The target was a YbaB/EbfC DNA-binding family protein from Propionibacteriales. Its binding site was a mostly helical surface, rich in acidic side chains, with exposed methionines and small residues among them. The binder was a 64-residue minibinder that met this surface with two helices.

Target sequence: MGLFSKLRRRGDDDGGADQPLALDVDARRTQLQDLEQALDGLVRLMRERTDLMENPGWRAKITEYDMVAGEAMQLRRGTPTREAVLDLGFEVRPAVTAKNTNGGLDEIVAQQQVALAAAQALIDVLPSER

Starting binder sequence: QEEEEIRYLIRYLYYMLFRMILRAARAGNGDFEAPSEEDIEIAIIAAVKRLRRRLARRAARRRQ

In silico complex, binder last:
Amino acid sequence: MGLFSKLRRRGDDDGGADQPLALDVDARRTQLQDLEQALDGLVRLMRERTDLMENPGWRAKITEYDMVAGEAMQLRRGTPTREAVLDLGFEVRPAVTAKNTNGGLDEIVAQQQVALAAAQALIDVLPSER
Amino acid sequence: QEEEEIRYLIRYLYYMLFRMILRAARAGNGDFEAPSEEDIEIAIIAAVKRLRRRLARRAARRRQ
């Protein structure tokens, strides 16, 4: 029984195989940067809608995206863990649904899709990553 | 685990302020505008909701 088997038991389900699983930190840092940039772009577009900035719900969503982007930046500058990466990926949620779009939000919907794709990439982290 | 929630909230508010400063610097005017009381309240409520959802998701993952 190796040291990594003991660490796996302590680390709670970081993925188990015959050899220790290691998160590809460089790949995750790239994905975190992509998410930060996508959310920065989305926030910029949302803030340009000065008419919608009067709505507290709109401002709350902008704040939520800023928090996720800020955490992505801090995780990228450190050593991200699998659990932290998954946490962030699940916390990116749409501001506008496609069914509620009246055409005036097409650019925001497109950028929202970029952010959702970046978040999905974080969720798709492989458990057997070498 | 009230202390962990408070520490998480403080970190999130810190990140929000830091990003507001960066946004002002990128606009090129150099002005920093402190968040209003309403914006702070919005941020606190959002951070608490995110933390609670995060903890619930973590608990669900551990049950597998």

Initially, the binder's first helix placed aromatic rings against target Met67, Gly70 and Met73, and arginines beside target Glu36, Asp40 and Asp66. Its second helix ran from target Arg59 to an acidic patch at Glu83, Asp87 and Glu91.

All structures and binding effects described here were computed, and none was measured in the laboratory. Each trial introduced mutations into the incumbent, the best binder so far, and they were carried forward only if predicted binding improved.

## Trial 1: Y12F+L17I

For Y12F+L17I, the prediction was far tighter binding, and the variant became the incumbent. On the first helix, Phe12 lay against target Met67 as the tyrosine had, while position 17 made no stable target contact in either form. Binder Tyr15 gained contact with target Met67, and binder Met16 with target Thr63. Removing a hydroxyl beside a methionine may have helped the helix settle, but the two mutations' effects could not be separated.

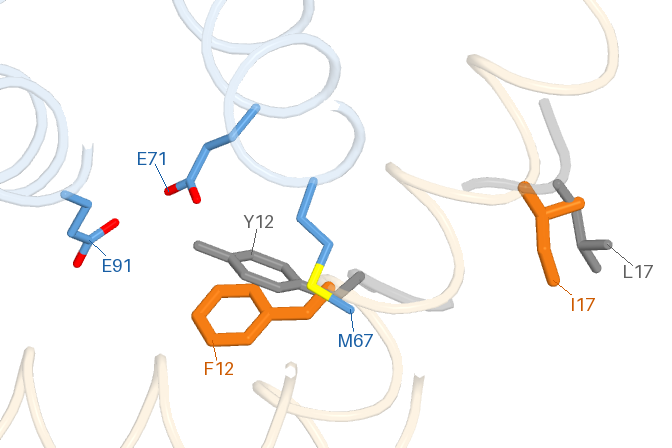
Y12F+L17I with target Met67, Glu71 and Glu91, showing old side chains in gray, new ones in orange and target residues in blue. Each close-up shows one of several predicted models, with close polar atoms joined by dashes; a bond that most other predictions lack is treated as absent in the text.

## Trial 2: M16Y+L22S

Carrying M16Y+L22S, the binder formed a predicted interaction that roughly matched the incumbent's, so neither mutation was kept. Binder Tyr16 still touched target Thr63 but exchanged Asp66 for Met67. Binder Ser22 gave up the leucine's contact with target Met73, suggesting that this contact was dispensable or that the tyrosine compensated.

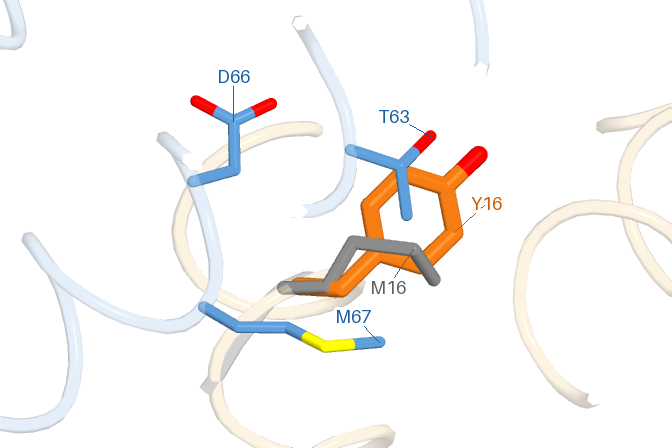
M16Y with target Thr63, Asp66 and Met67.

## Trial 3: R19A+R54K

R19A+R54K yielded a far looser binder in the prediction. Binder Arg19 had formed salt bridges with target Glu36 and Asp40, and binder Arg54 with target Glu71, Asp87 and Glu91. The variant could not be placed reliably, leaving its contacts unknown. Alanine removes the charge, and lysine lacks arginine's broad hydrogen-bonding head, so either mutation could have disrupted pairing with these acids.

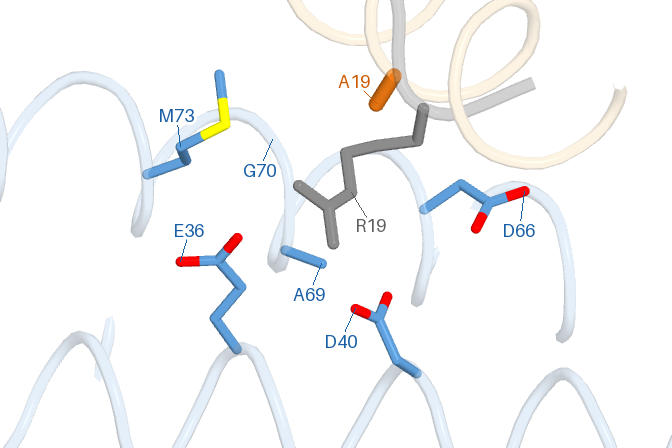
R19A, laid onto the earlier design's pose, with target Glu36, Asp40 and Asp66.

## Trial 4: F18Y+R50L

With F18Y+R50L, the modelled binder held the target far less firmly. Binder Tyr18 preserved the contact with target Met73. On the second helix, Leu50 still touched target Met67 and Glu91 but lost the arginine's salt bridges to Glu71 and Glu91. Placing a nonpolar side chain among these acids was the more plausible cause.

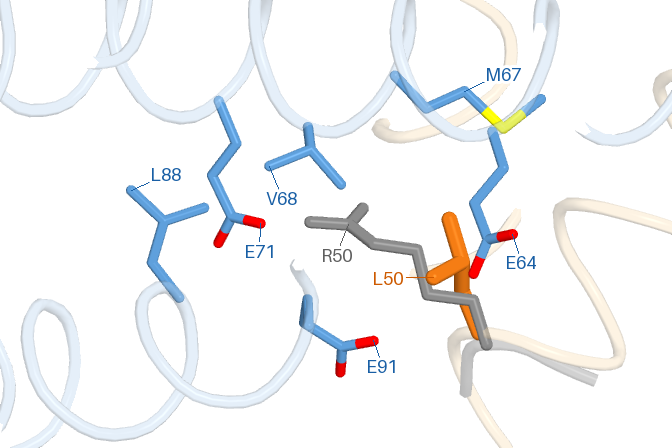
R50L with target Glu64, Met67, Glu71 and Glu91.

## Trial 5: M16Y+R23I

M16Y+R23I left the design a far weaker predicted binder. Binder Tyr16 retained the methionine's contacts and added target Met67. Binder Arg23 had paired with target Asp66 while resting against the like-charged Arg47, whereas isoleucine made no lasting contact. Since M16Y had been tolerated in trial 2, the lost salt bridge was the likelier explanation.

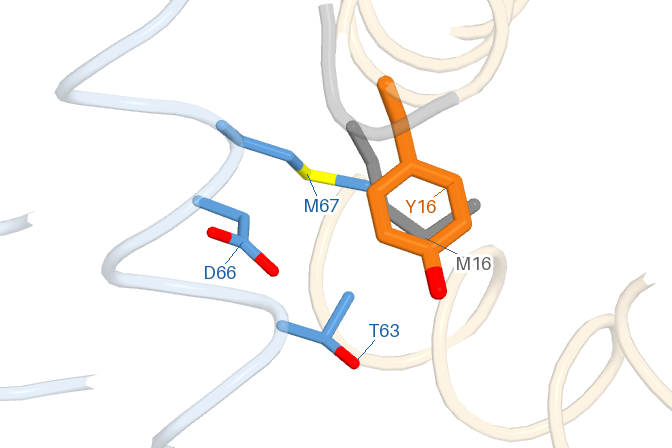
M16Y beside target Thr63, Asp66 and Met67.

## Trial 6: Y15H+A43W

Y15H+A43W was evaluated for its effect on binding, and the prediction was strongly unfavorable. Binder His15 kept the tyrosine's contacts with target Gly70 and Gln74 but lost Met67 and Glu71. Binder Trp43 pressed against target Thr63, which alanine had only grazed. Reduced coverage by the smaller ring, crowding by tryptophan, or both could have been responsible.

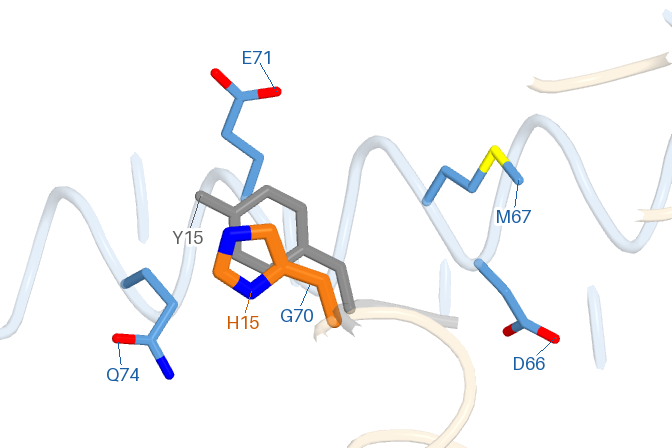
Y15H with target Met67, Gly70, Glu71 and Gln74.

## Trial 7: A46F+R58H

For A46F+R58H, the prediction was far looser binding. Binder Ala46 had lightly touched target Ala60, Thr63, Glu64 and Met67, while binder Arg58 had paired with target Glu83 and Asp87. No dependable arrangement of the new complex emerged. Phenylalanine may have been too large for the space, and mostly uncharged histidine would be a poor partner for the acids.

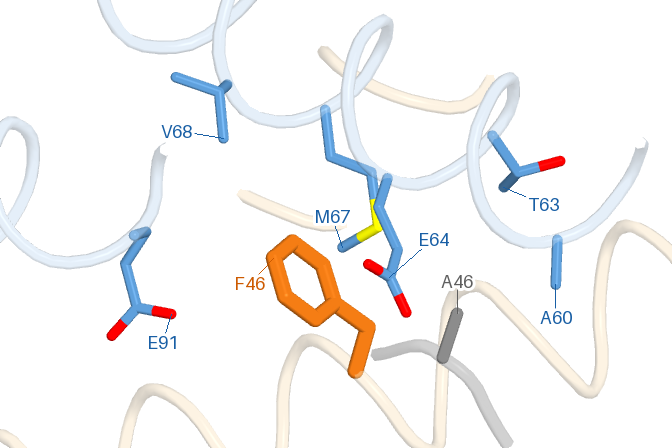
A46F with target Ala60, Thr63, Glu64 and Met67.

## Trial 8: F18M+R23E

Carrying F18M+R23E, the binder formed a far weaker predicted interaction than the incumbent. Binder position 18 lost its contact with target Met73, and position 23 lost target Arg47 and Asp66. Binder Tyr15 also separated from target Met67, Gly70 and Glu71. Repulsion between the new glutamate and target Asp66, perhaps compounded by loss of the aromatic ring, may have displaced the first helix.

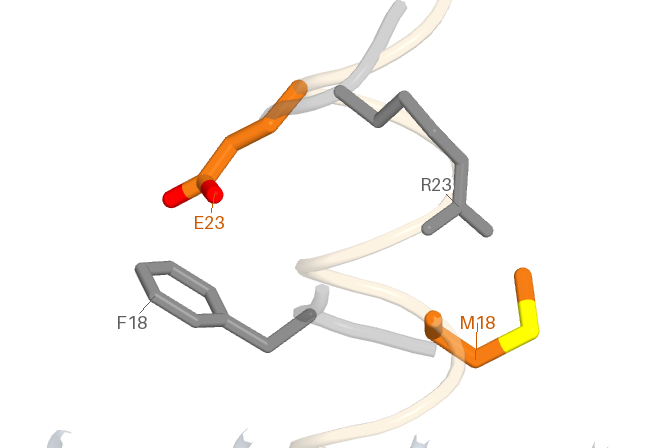
F18M+R23E, with the old binder laid onto the new pose and no target residue near enough to draw.

## Trial 9: Y14S+I42L

Y14S+I42L yielded a binder predicted to be about equivalent to the incumbent, which stayed in place. Binder position 14 had no persistent target contact before or after. Binder Leu42 touched only target Pro56, whereas isoleucine had also reached Arg59 and Ala60. A similarly sized nonpolar side chain apparently sufficed here.

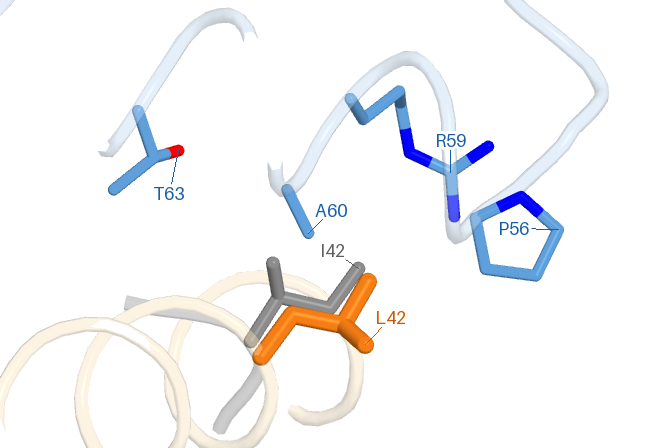
I42L with target Pro56, Arg59, Ala60 and Thr63.

## Trial 10: F12M+I42Q

With F12M+I42Q, the modelled binder held the target less firmly. Binder Met12 maintained contact with target Met67, but binder Gln42 lost target Pro56, Arg59 and Ala60. Binder Tyr15 and Arg50 also withdrew from target Met67. Polar glutamine may have suited its patch less well than isoleucine or leucine, although F12M could have contributed.

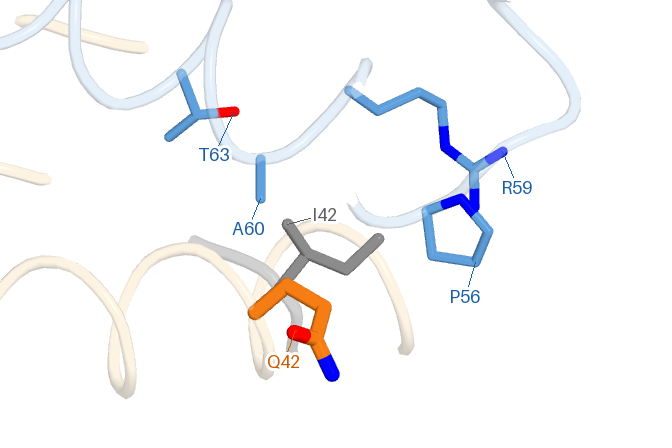
I42Q with target Pro56, Arg59, Ala60 and Thr63.

## Trial 11: L13I+A46V

L13I+A46V left the design a stronger predicted binder, and both mutations joined Y12F+L17I in the incumbent. Binder position 13 only brushed target Met67 in either form. Binder Val46, however, fitted against target Ala60, Thr63, Glu64 and Met67, which alanine had scarcely reached. Valine plausibly filled a hollow too small for the phenylalanine of trial 7, though its effect was not isolated.

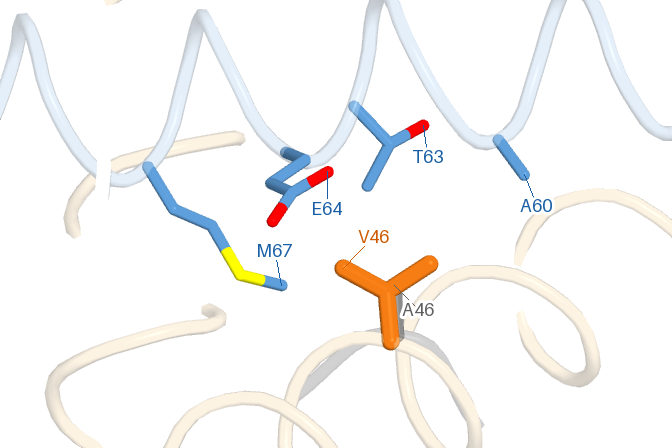
A46V with target Ala60, Thr63, Glu64 and Met67.

## Trial 12: R58K+R62W

The computed effect of R58K+R62W on binding was strongly unfavorable. Near the binder's C terminus, Arg58 had paired with target Glu83 and Asp87, and binder Arg62 with target Glu83. Neither replacement held a stable contact, and new salt bridges from binder Arg53 and Arg57 evidently did not compensate. Lysine preserved the charge, so arginine's reach and shape may have mattered too.

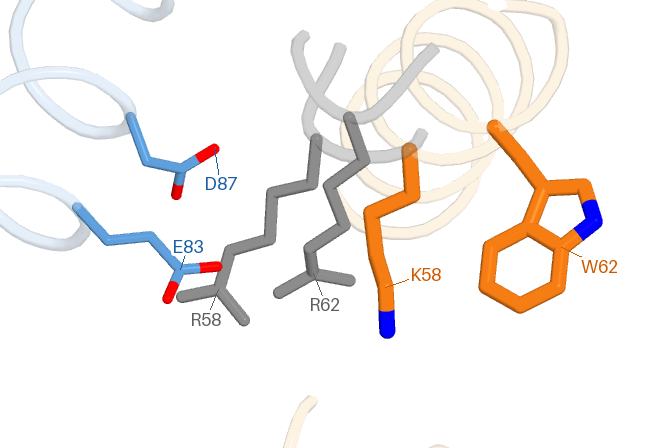
R58K+R62W with target Glu83 and Asp87.

## Trial 13: R19L+A43S

For R19L+A43S, the prediction was looser binding. Binder Leu19 lost the salt bridges to target Glu36 and Asp40 and lay against Gly70, Glu71 and Gln74. Binder Ser43, like alanine, hardly met the target. The first helix appeared to shift: its Phe12 and Tyr15 left target Met67, while its Arg23 picked up target Asp40, perhaps offsetting part of the loss.

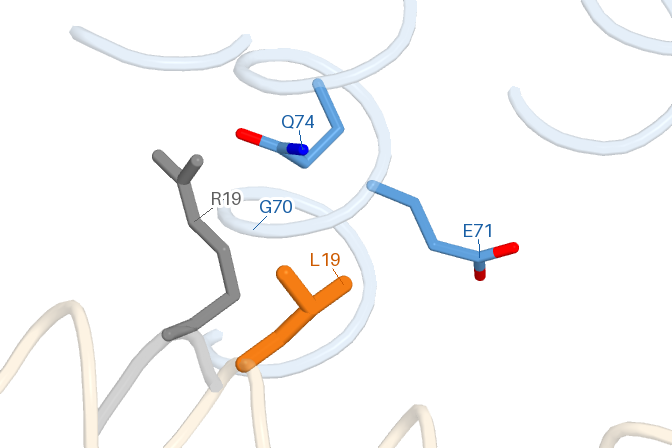
R19L, with the old binder laid onto the new pose, beside target Gly70, Glu71 and Gln74.

## Trial 14: R19W+I42Q

Carrying R19W+I42Q, the binder formed a far weaker predicted interaction than the incumbent. Binder Trp19 rested on target Gly70 and Met73 without replacing the salt bridges, and binder Gln42 lost target Pro56. Binder Phe12 and Tyr15 again left target Met67. Together with the alanine and leucine variants, this suggested that nonpolar side chains, small or large, substituted poorly for binder Arg19.

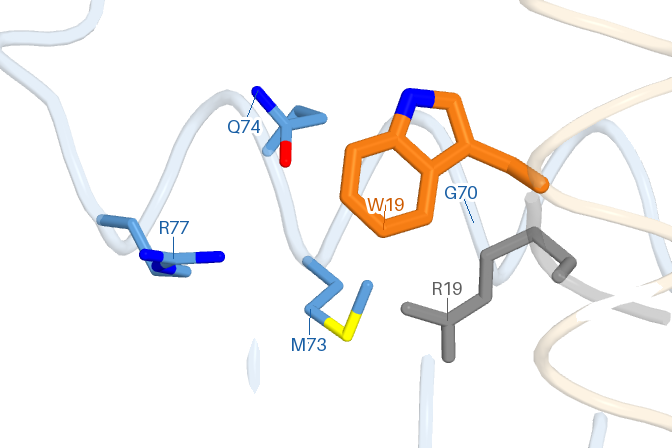
R19W, with the old binder laid onto the new pose, beside target Gly70, Met73, Gln74 and Arg77.

## Trial 15: A47R+R58H

A47R+R58H yielded a far looser binder in the prediction. Binder Ala47 had sat against target Met67, where a long, charged side chain would probably fit badly, and R58H again removed the arginine serving target Glu83 and Asp87. The variant's placement was too uncertain to distinguish these explanations.

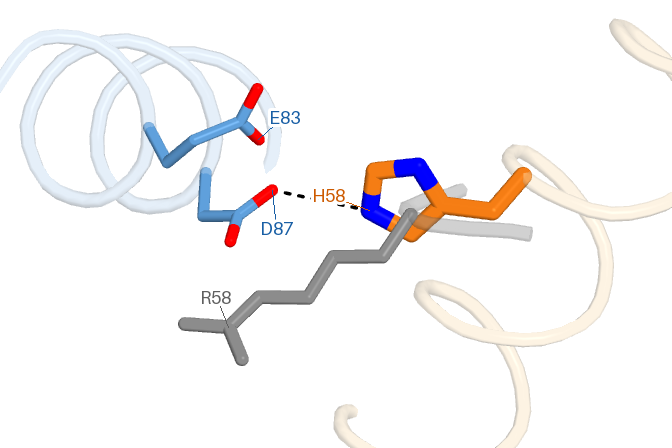
R58H with target Glu83 and Asp87.

## Trial 16: R23N+R50A

With R23N+R50A, the modelled binder held the target far less firmly. Binder Asn23 offered target Asp66 a hydrogen bond in place of a salt bridge. Binder Ala50 lost both the packing against target Met67 and Val68 and the salt bridges to Glu71 and Glu91. Removing positive charge from both helices probably worsened the match to this acidic surface.

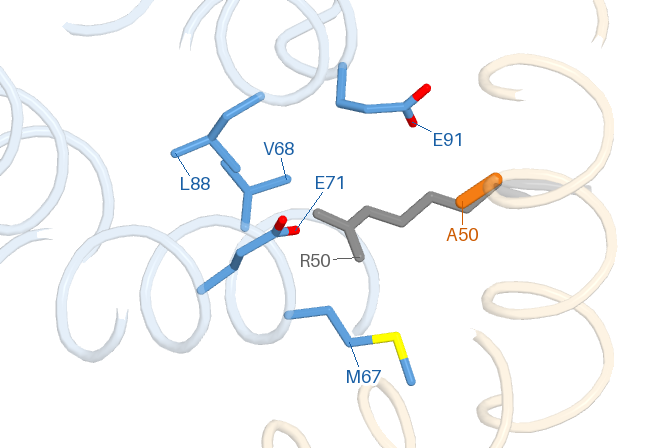
R50A with target Met67, Val68, Glu71 and Glu91.

## Trial 17: R50A+R53E

R50A+R53E left the design a far weaker predicted binder. Binder Ala50 touched target Met67 but could not pair with Glu71 or Glu91. Binder Glu53 lost the salt bridge to target Glu64 and only skimmed Arg93. Any relief of repulsion from that target arginine was apparently outweighed by the lost charge pairs.

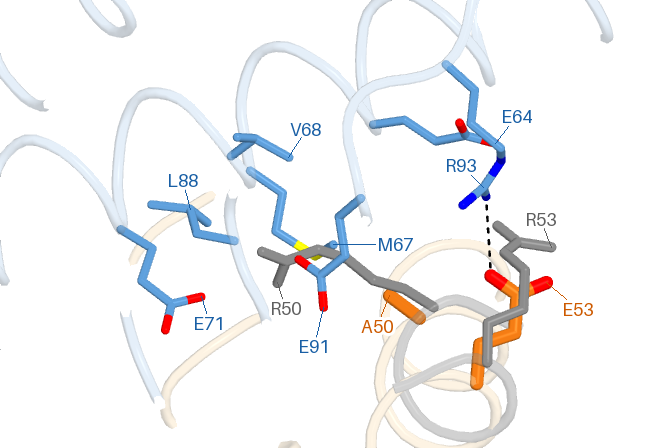
R50A+R53E with target Glu64, Met67, Glu71, Glu91 and Arg93.

## Trial 18: Y15L+R23I

Y15L+R23I was evaluated, and its predicted effect on binding was strongly unfavorable. Binder Leu15 retained target Glu71 and Gln74 but lost Met67 and Gly70, while binder Ile23 lost the salt bridge to target Asp66. On the second helix, binder Asp39 also parted from target Arg59, suggesting a disturbance beyond the mutated sites.

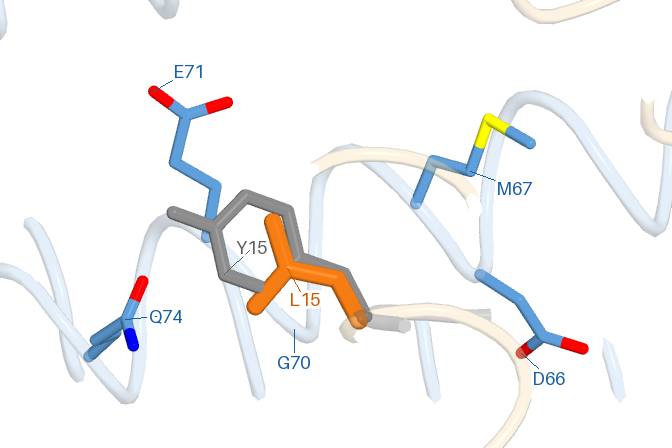
Y15L with target Met67, Gly70, Glu71 and Gln74.

## Final design and target preferences

The best design was the incumbent from trial 11, carrying Y12F+L13I+L17I+A46V. It was predicted to bind far better than the starting design, and its interface was modelled with confidence.

Final binder sequence: QEEEEIRYLIRFIYYMIFRMILRAARAGNGDFEAPSEEDIEIAIIVAVKRLRRRLARRAARRRQ

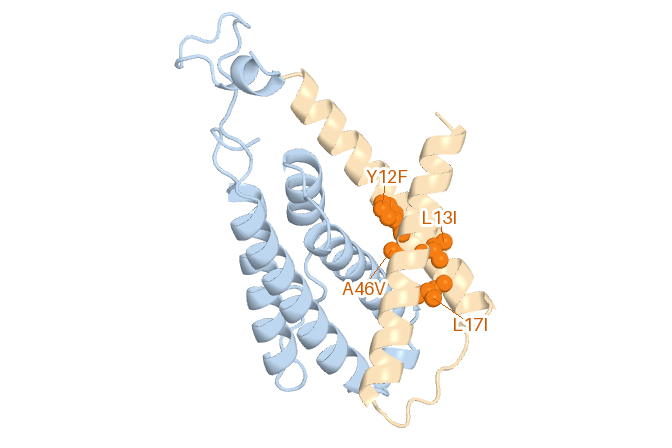
The final complex, with the target in pale blue, the binder in pale orange and side chains that differ from the start as orange spheres.

The predictions favored close nonpolar packing around target Met67, flanked by arginines paired with the target's acids. Because mutations always came in pairs, preferences at single positions remained inferences.

For packing, the favored binder had phenylalanine at 12, tyrosine at 15, isoleucine or leucine at 42, valine at 46 and alanine at 47, with its Phe18 against target Met73. For charge pairing, binder Arg19 served target Glu36 and Asp40, and binder Arg23 served target Asp66. Binder arginines at 50, 53, 54, 58 and 62 covered target Glu64, Glu71, Glu83, Asp87 and Glu91. Binder positions 14, 16 and 22 appeared more tolerant.

The predictions argued against replacing those arginines, even with lysine at 54 or 58, and against a smaller side chain at 15, a polar one at 42, or a bulky one at 43, 46 or 47. They favored modest nonpolar adjustments near the center of the interface that left the charge network intact.